User: The target is subunit F of an A-type ATP synthase from Methanopyri.

Its sequence: MYKIAAIVDGRVAAGFRLAGVRAFEADRVDPEEKLKELASDPEIGVIVLDEEVMEKVKDVVEEIQREKLAEGKATPIFVSVPGPEGPKEELEIDEIVRRAIGVKIDLEKVER

The starting 73-residue minibinder: SDERLERIARRLVRFALRYARERAGRIVSKILLQTVAQVKEMPGLSPEEQQEIFEAVESFARRFLEIAERAAR

Folding the sequences together gives this model.
């Protein structure tokens, strides 16, 4: 089973660690260096970045994705989460679903 | 198979929708929904890789919400 790694604010890193994630605090590592290290680990299938970290390292993420595609590799995937203060506004359920299913899962097929 | 992966993806979306409005659930929901979207879009993931990714994020989501619920007591 793949492992999950995270580079997030220190205030939330502990919760990720308790949930079984290899979590690194964004203020205690170089996020670009750590990201390259984690992306090279074949056991890691998912890398979680908070939104502030993602903004800082998005060019490196894109470079890694291009390099992995050239190597015929699709992992790891990169996902983002809200920063430590959370989103400033609440998203409607419909907006969240539309983002998730806009690619291949339409709302009519999701059972409740 | 593709049918099995589609059932897993639907289960993850239902899980995400159930918790999307809760405080701790917003982190979990973003991770689950993005994972489903990216796995469906990304070329080059084998069915085995897709299943392993879904299992990893579902396992994480359940543990994370359990921990958050205990901390709220």
């Amino acid at each position: 089973m793949y492992k999950i790694a995270a580079i997030v604010d220190g205030r939330v890193a502990a919760g990720f660690r308790l949930a079984g994630v290899r979590a690194f605090e964004a203020d205690r590592v170089d996020p670009e260096e750590k990201l390259k290290e984690l992306a090279s680990d074949p056991e890691i299938g998912v890398i979680v970045l908070d939104e502030e970290v993602m903004e800082k390292v998005k060019d490196v993420v894109e470079e890694i994705q291009r390099e992995k595609l050239a190597e015929g590799k699709a992992t790891p995937i990169f996902v983002s989460v809200p920063g430590p203060e959370g989103p400033k506004e609440e998203l409607e359920i419909d907006e969240i679903v539309r983002r998730a299913i806009g690619v291949k899962i339409d709302l009519e097929k999701v059972e409740r | 198979s593709d049918e099995r992966l589609e059932r897993i993806a639907r289960r993850l979306v239902r899980f995400a929708l159930r918790y999307a409005r809760e405080r701790a659930g917003r982190i979990v929901s973003k991770i689950l929904l993005q994972t489903v979207a990216q796995v469906k879009e990304m070329p080059g993931l084998s069915p085995e890789e897709q299943q392993e990714i879904f299992e990893a994020v579902e396992s994480f989501a359940r543990r994370f919400l359990e921990i958050a619920e205990r901390a709220a007591r």

What is the site like?

Reply: Binder helices 2 and 3 cover a largely hydrophobic surface formed by target strands (I4, V48, I77, V79, V81) and a target helix (G15, F16, A19). Every structure and outcome here is computed rather than measured. Each round mutates the working design, meaning the best binder so far.

User: Round 1 makes V13I, T35E and E49D, where the old residues touch target V110, I77 and Y2, respectively. Does the binder hold on any differently?

Reply: Yes, it is predicted to lose much of its hold. No reliable pose emerges, so contacts cannot explain why. A charge beside hydrophobic target I77 is one suspect.

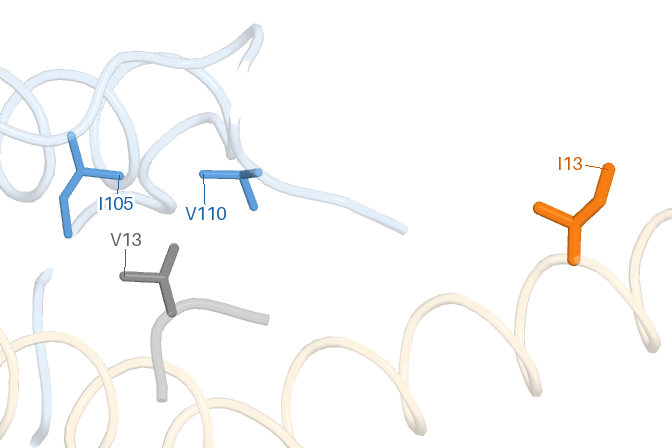
V13I near target I105 and V110, with the old side chain gray, the new orange and target residues blue. The close-ups each come from a single predicted structure, whose polar contacts are dashed; the text follows the consensus of the predictions, so the two can differ.

User: Binder V13 touches target V110, I27 touches V81, and R63 hydrogen-bonds to A19's backbone. How would you categorise V13W, I27M and R63E together?

Reply: Strongly affinity-reducing, as modelled. The tryptophan reaches a wider hydrophobic patch and the methionine meets target V12 and F16, but the glutamate loses the hydrogen bond. No single mutation can be blamed.

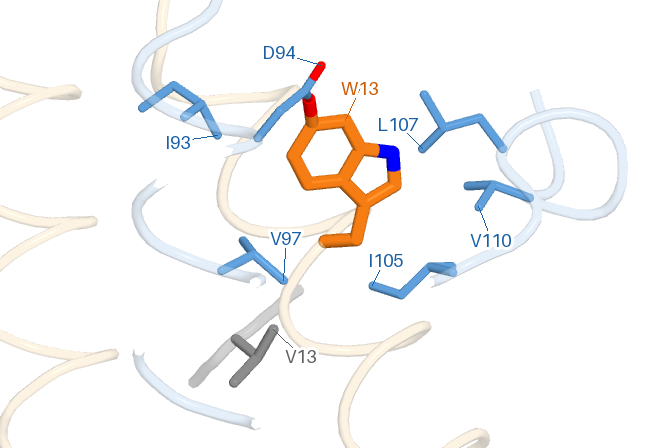
V13W among target I93, V97, I105, L107 and V110.

User: Binder R14 has no steady partner, R21 grazes target I93, and K30 salt-bridges target E51 while touching P82. Do R14L, R21L and K30R make a better binder?

Reply: No, a worse one is predicted. Binder L14 reaches target V110, L21 finds no lasting contact, and R30 keeps the bridge but leaves P82. Looser packing there may contribute.

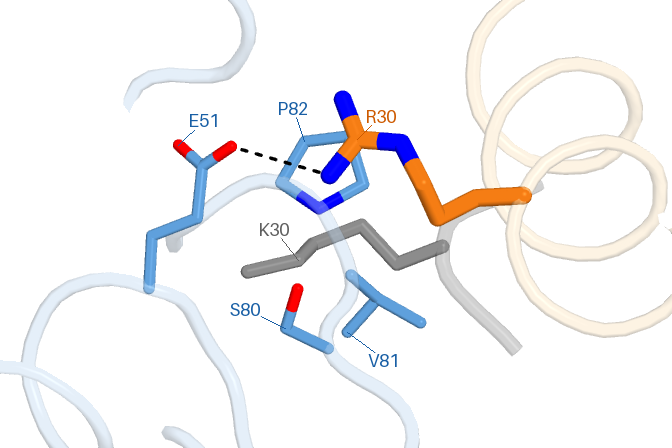
K30R beside target E51 and P82.

User: What's the likely effect of Q34H, E41F and A56I? Binder Q34 lies against target V79 and S80, E41 is free, and A56 touches target Y2 and I4.

Reply: Likely a loss in binding. The histidine retains a hydrogen bond to target S80's backbone, the phenylalanine brushes A100, and the isoleucine adds M1 and K3. It may crowd a space suited to alanine, though this round doesn't isolate it.

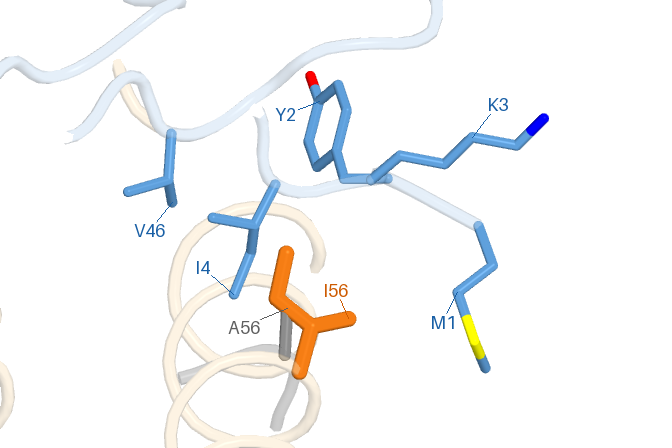
A56I with target M1, Y2, K3 and I4.

User: Binder A20 grazes target I93 and I96, L33 touches I96, and E52 touches Y2. If we swap in A20F, L33W and E52F, does the hold change?

Reply: Yes, the computed hold weakens. The binder shifts, with F20 on target V12 and G15, F52 on M1 and Y2, and W33 lacking a steady partner. Three large rings may not fit the original arrangement.

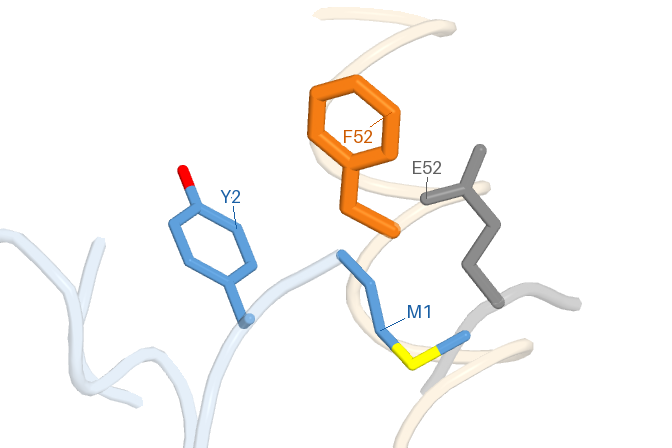
E52F beside target M1 and Y2.

User: Categorise E52R alone, replacing that same glutamate against target Y2.

Reply: Affinity-enhancing in the prediction, so this becomes the working design. The arginine lies against target M1 and Y2, and its backbone hydrogen-bonds to Y2's backbone. That closer fit may help, although contacts elsewhere also change.

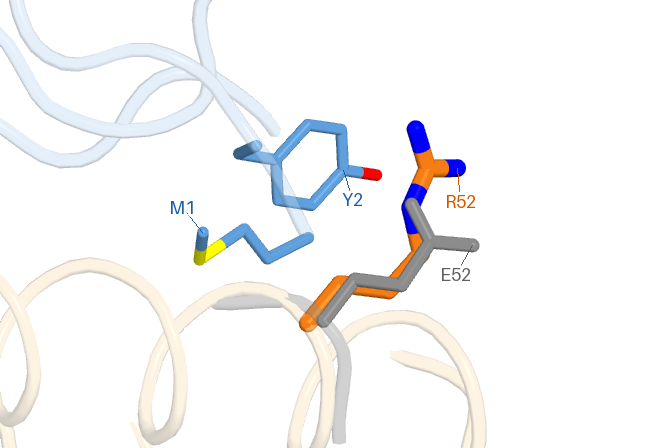
E52R beside target M1 and Y2.

User: Binder R26 salt-bridges target E90. Does R26Q improve the binder?

Reply: No, predicted binding is about the same, so R26 stays. Glutamine only skims target P87, suggesting the bridge adds little.

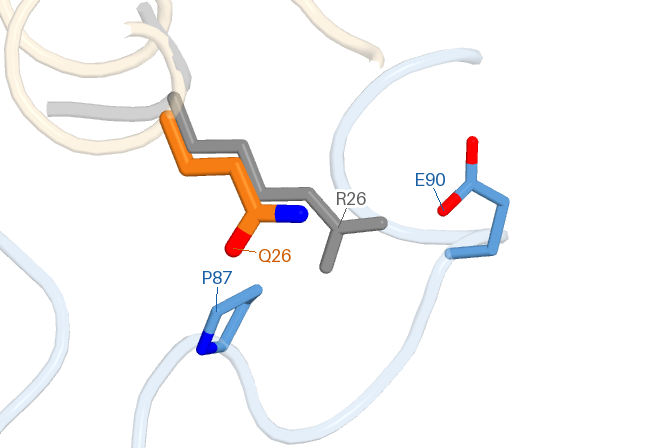
R26Q near target P87 and E90.

User: Binder S59 just brushes target M1. What should we expect from S59T?

Reply: Likely no real change, and it isn't kept. Threonine rests against target M1, but one extra methyl group apparently offers little.

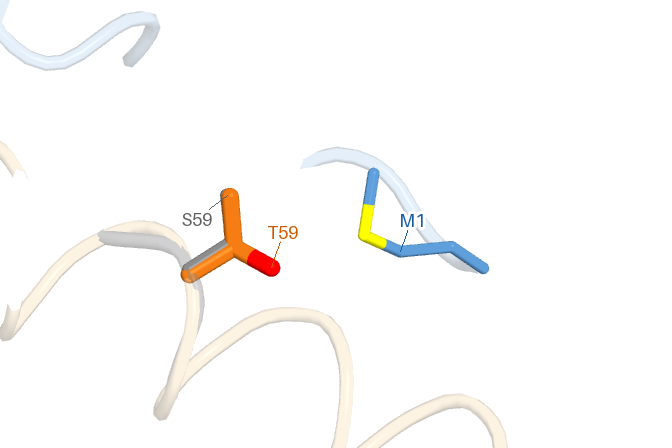
S59T beside target M1.

User: Binder L45 touches target A74; F60 covers target I4, F16, A19 and V21; F64 covers G15, F16 and A19. Do L45V, F60N and F64H alter the grip?

Reply: Yes, the modelled grip is far weaker. Valine keeps its contact, but both polar replacements lose target F16. Asparagine's new hydrogen bond to A19's backbone probably cannot repay the lost hydrophobic burial.

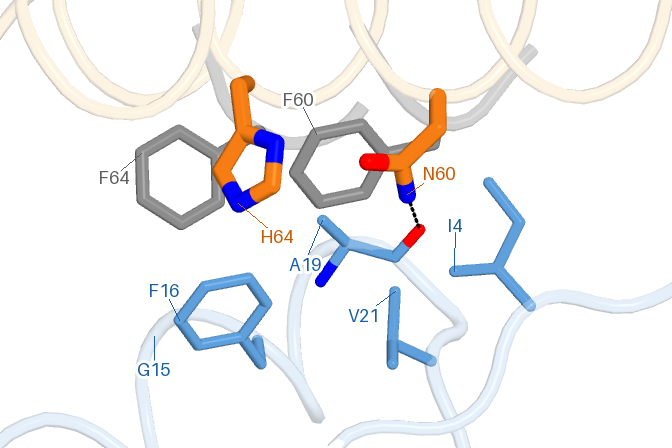
F60N and F64H with target I4, G15, F16, A19 and V21.

User: Binder L45, E55 and R63 touch target A74, M1 and A19, respectively. Categorise L45M, E55F and R63K.

Reply: Affinity-neutral by prediction, and not carried forward. Each replacement keeps its partner, so these positions seem to tolerate some variety.

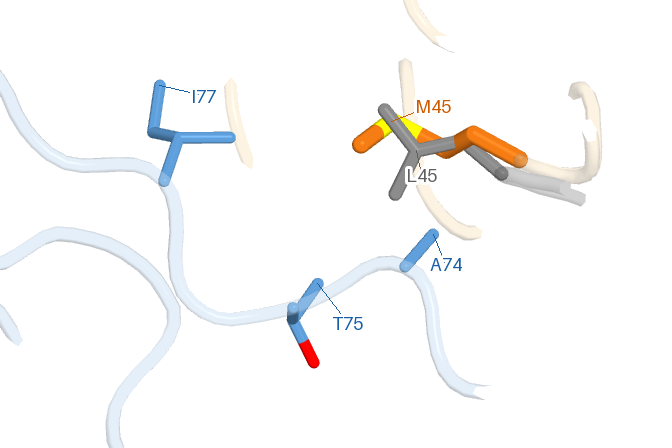
L45M near target A74, T75 and I77.

User: Binder R21, in a loop, now salt-bridges target E111. Is R21Q a better binder?

Reply: No, it is predicted to be no different, so R21 stays. The contact disappears, suggesting another dispensable bridge.

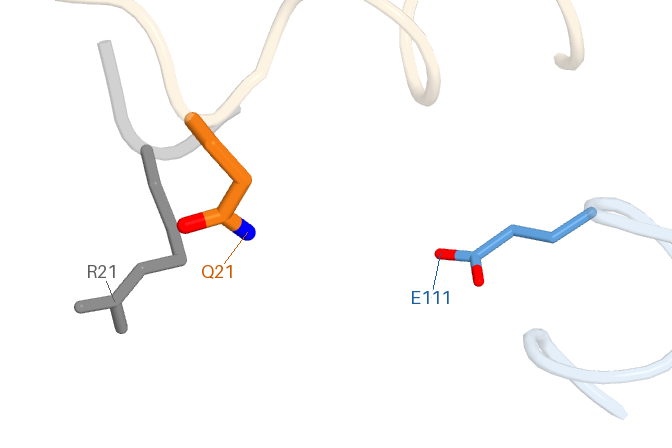
R21Q near target E111.

User: Binder K40 hydrogen-bonds to target A100's backbone, E49 touches Y2, and E55 touches M1. What's the likely effect of K40M, E49Q and E55Y?

Reply: Likely a gain in binding, and all three join the working design. The methionine has no steady contact, the glutamine hydrogen-bonds to target Y2, and the tyrosine rests on M1. A better fit around the target's N-terminus is plausible, but the credit cannot be divided.

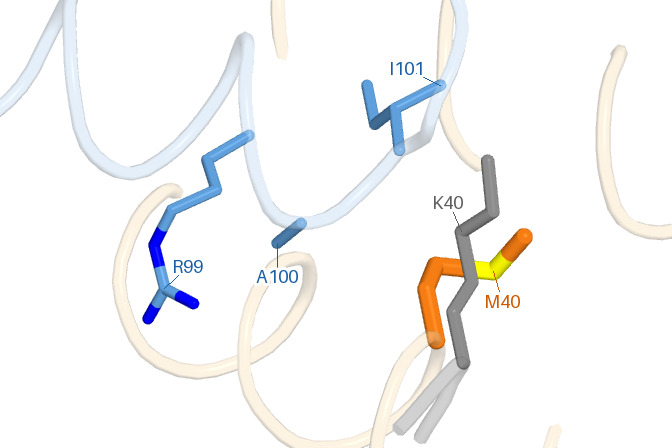
K40M near target R99, A100 and I101.

User: Binder R52 touches target M1 and Y2. Does reverting it with R52E change the hold?

Reply: Not really; the predicted hold is much as before, and R52 stays. Glutamate touches only target Y2. Arginine's earlier advantage may depend on its surroundings, as its backbone hydrogen bond is already absent from this working design.

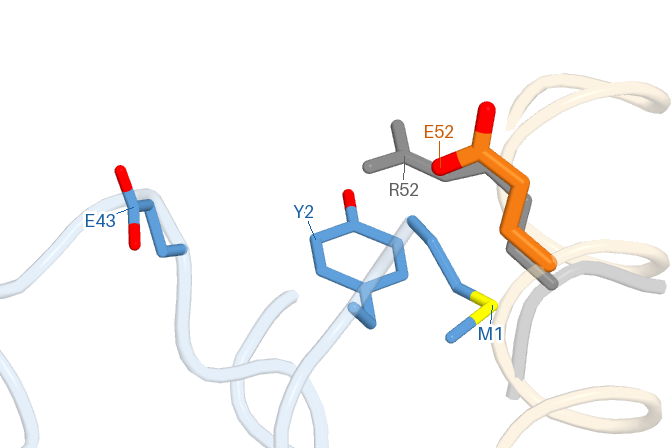
R52E with target M1, Y2 and E43.

User: Categorise F64I alone, where the binder's ring covers target G15, F16 and A19.

Reply: Sharply affinity-reducing, as computed. Isoleucine reaches only target A19. Being hydrophobic is apparently not enough: the broad, flat ring seems needed to lie across this helix.

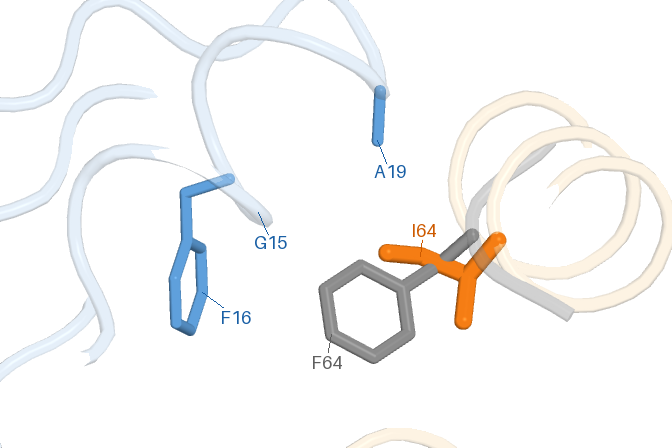
F64I against target G15, F16 and A19.

User: Binder A56 sits against target M1, Y2 and I4. Does A56L make a better binder?

Reply: No, a worse one is expected. Leucine touches target Y2, K3 and I4, while binder R52 loses target M1. As with isoleucine earlier, extra bulk probably keeps helix 3 from seating closely.

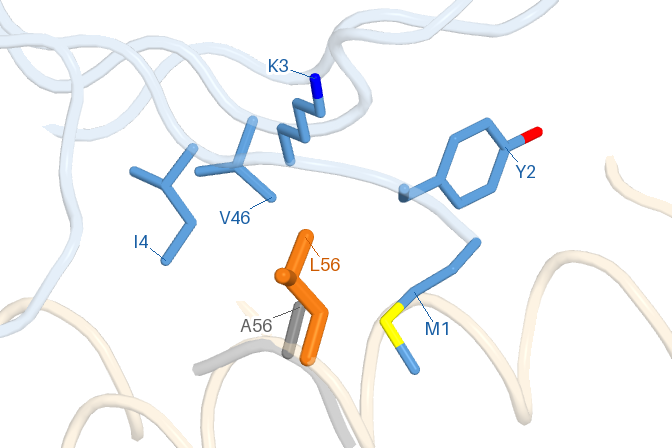
A56L with target M1, Y2, K3 and I4.

User: Binder L17 grazes target V110, I31 contacts target F16, V48, V79 and V81, and E41 is free. What's likely with L17R, I31V and E41R?

Reply: Likely no real change, so none is kept. Valine retains only target V79, while binder R17 salt-bridges target D94 and R41 hydrogen-bonds to R99's backbone. These polar gains may offset the lost packing.

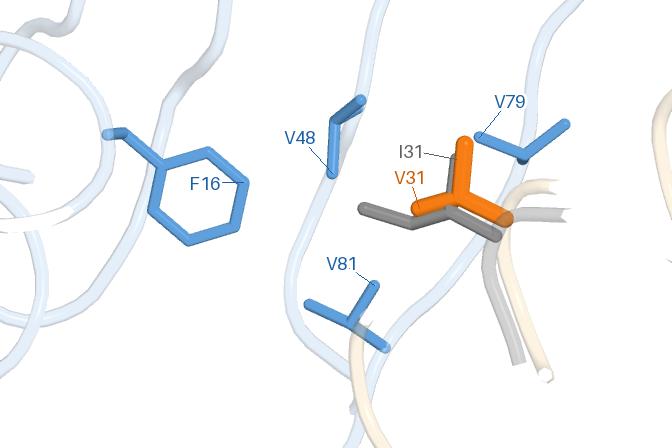
I31V among target F16, V48, V79 and V81.

User: Binder R10 has no steady partner, L17 grazes target V110, and F60 covers target I4, F16, A19 and V21. Does swapping in R10Y, L17F and F60N change the hold?

Reply: Yes, the predicted hold falls steeply, with no trustworthy pose to inspect. Both rounds containing F60N fare very badly, which points to the missing ring, though neither isolates it.

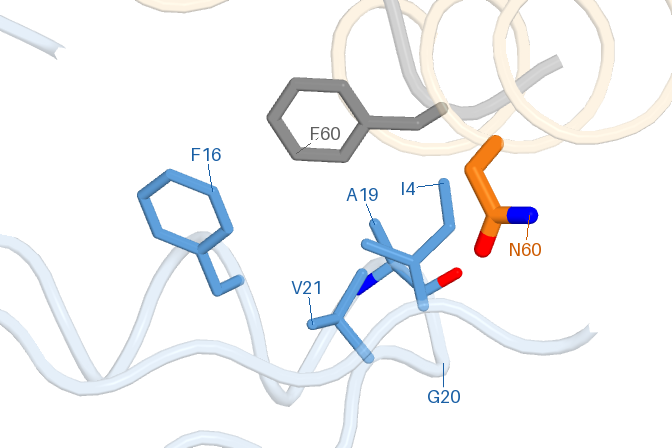
F60N with target I4, F16, A19 and V21.

User: Which design comes out best?

Reply: The one carrying K40M, E49Q, E52R and E55Y. It is predicted to bind better than the start, with a confidently modelled interface.

Its sequence: SDERLERIARRLVRFALRYARERAGRIVSKILLQTVAQVMEMPGLSPEQQQRIFYAVESFARRFLEIAERAAR

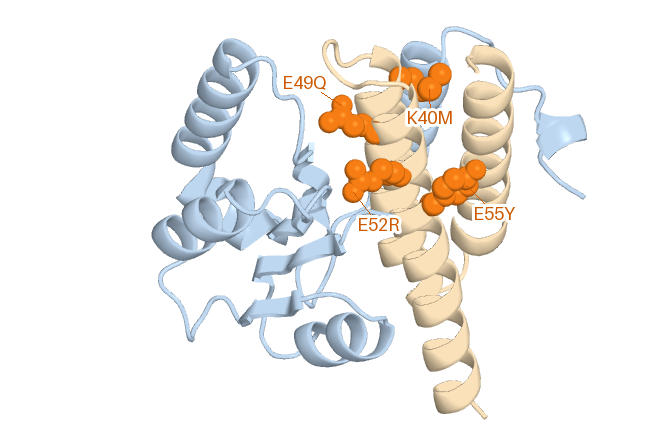
The final complex, with the target pale blue, the binder pale orange and the mutated side chains as orange spheres.

User: What does this target want from a binder?

Reply: The predictions favor phenylalanines at binder positions 60 and 64 over target F16 and A19, with the cleanest evidence for 64. Along the target's strands, the best design uses hydrophobic I27, I31 and I53, while its Q34 and Q38 hydrogen-bond to the backbone, though none is tested alone. Near target M1 and Y2, the predictions favor a small alanine at binder position 56, accompanied by Q49, Y55 and, less consistently, R52.

They disfavor bulk at 56, smaller or polar replacements for the two phenylalanines and, tentatively, a charge at 35. The salt bridges from binder R21 and R26 each appear optional.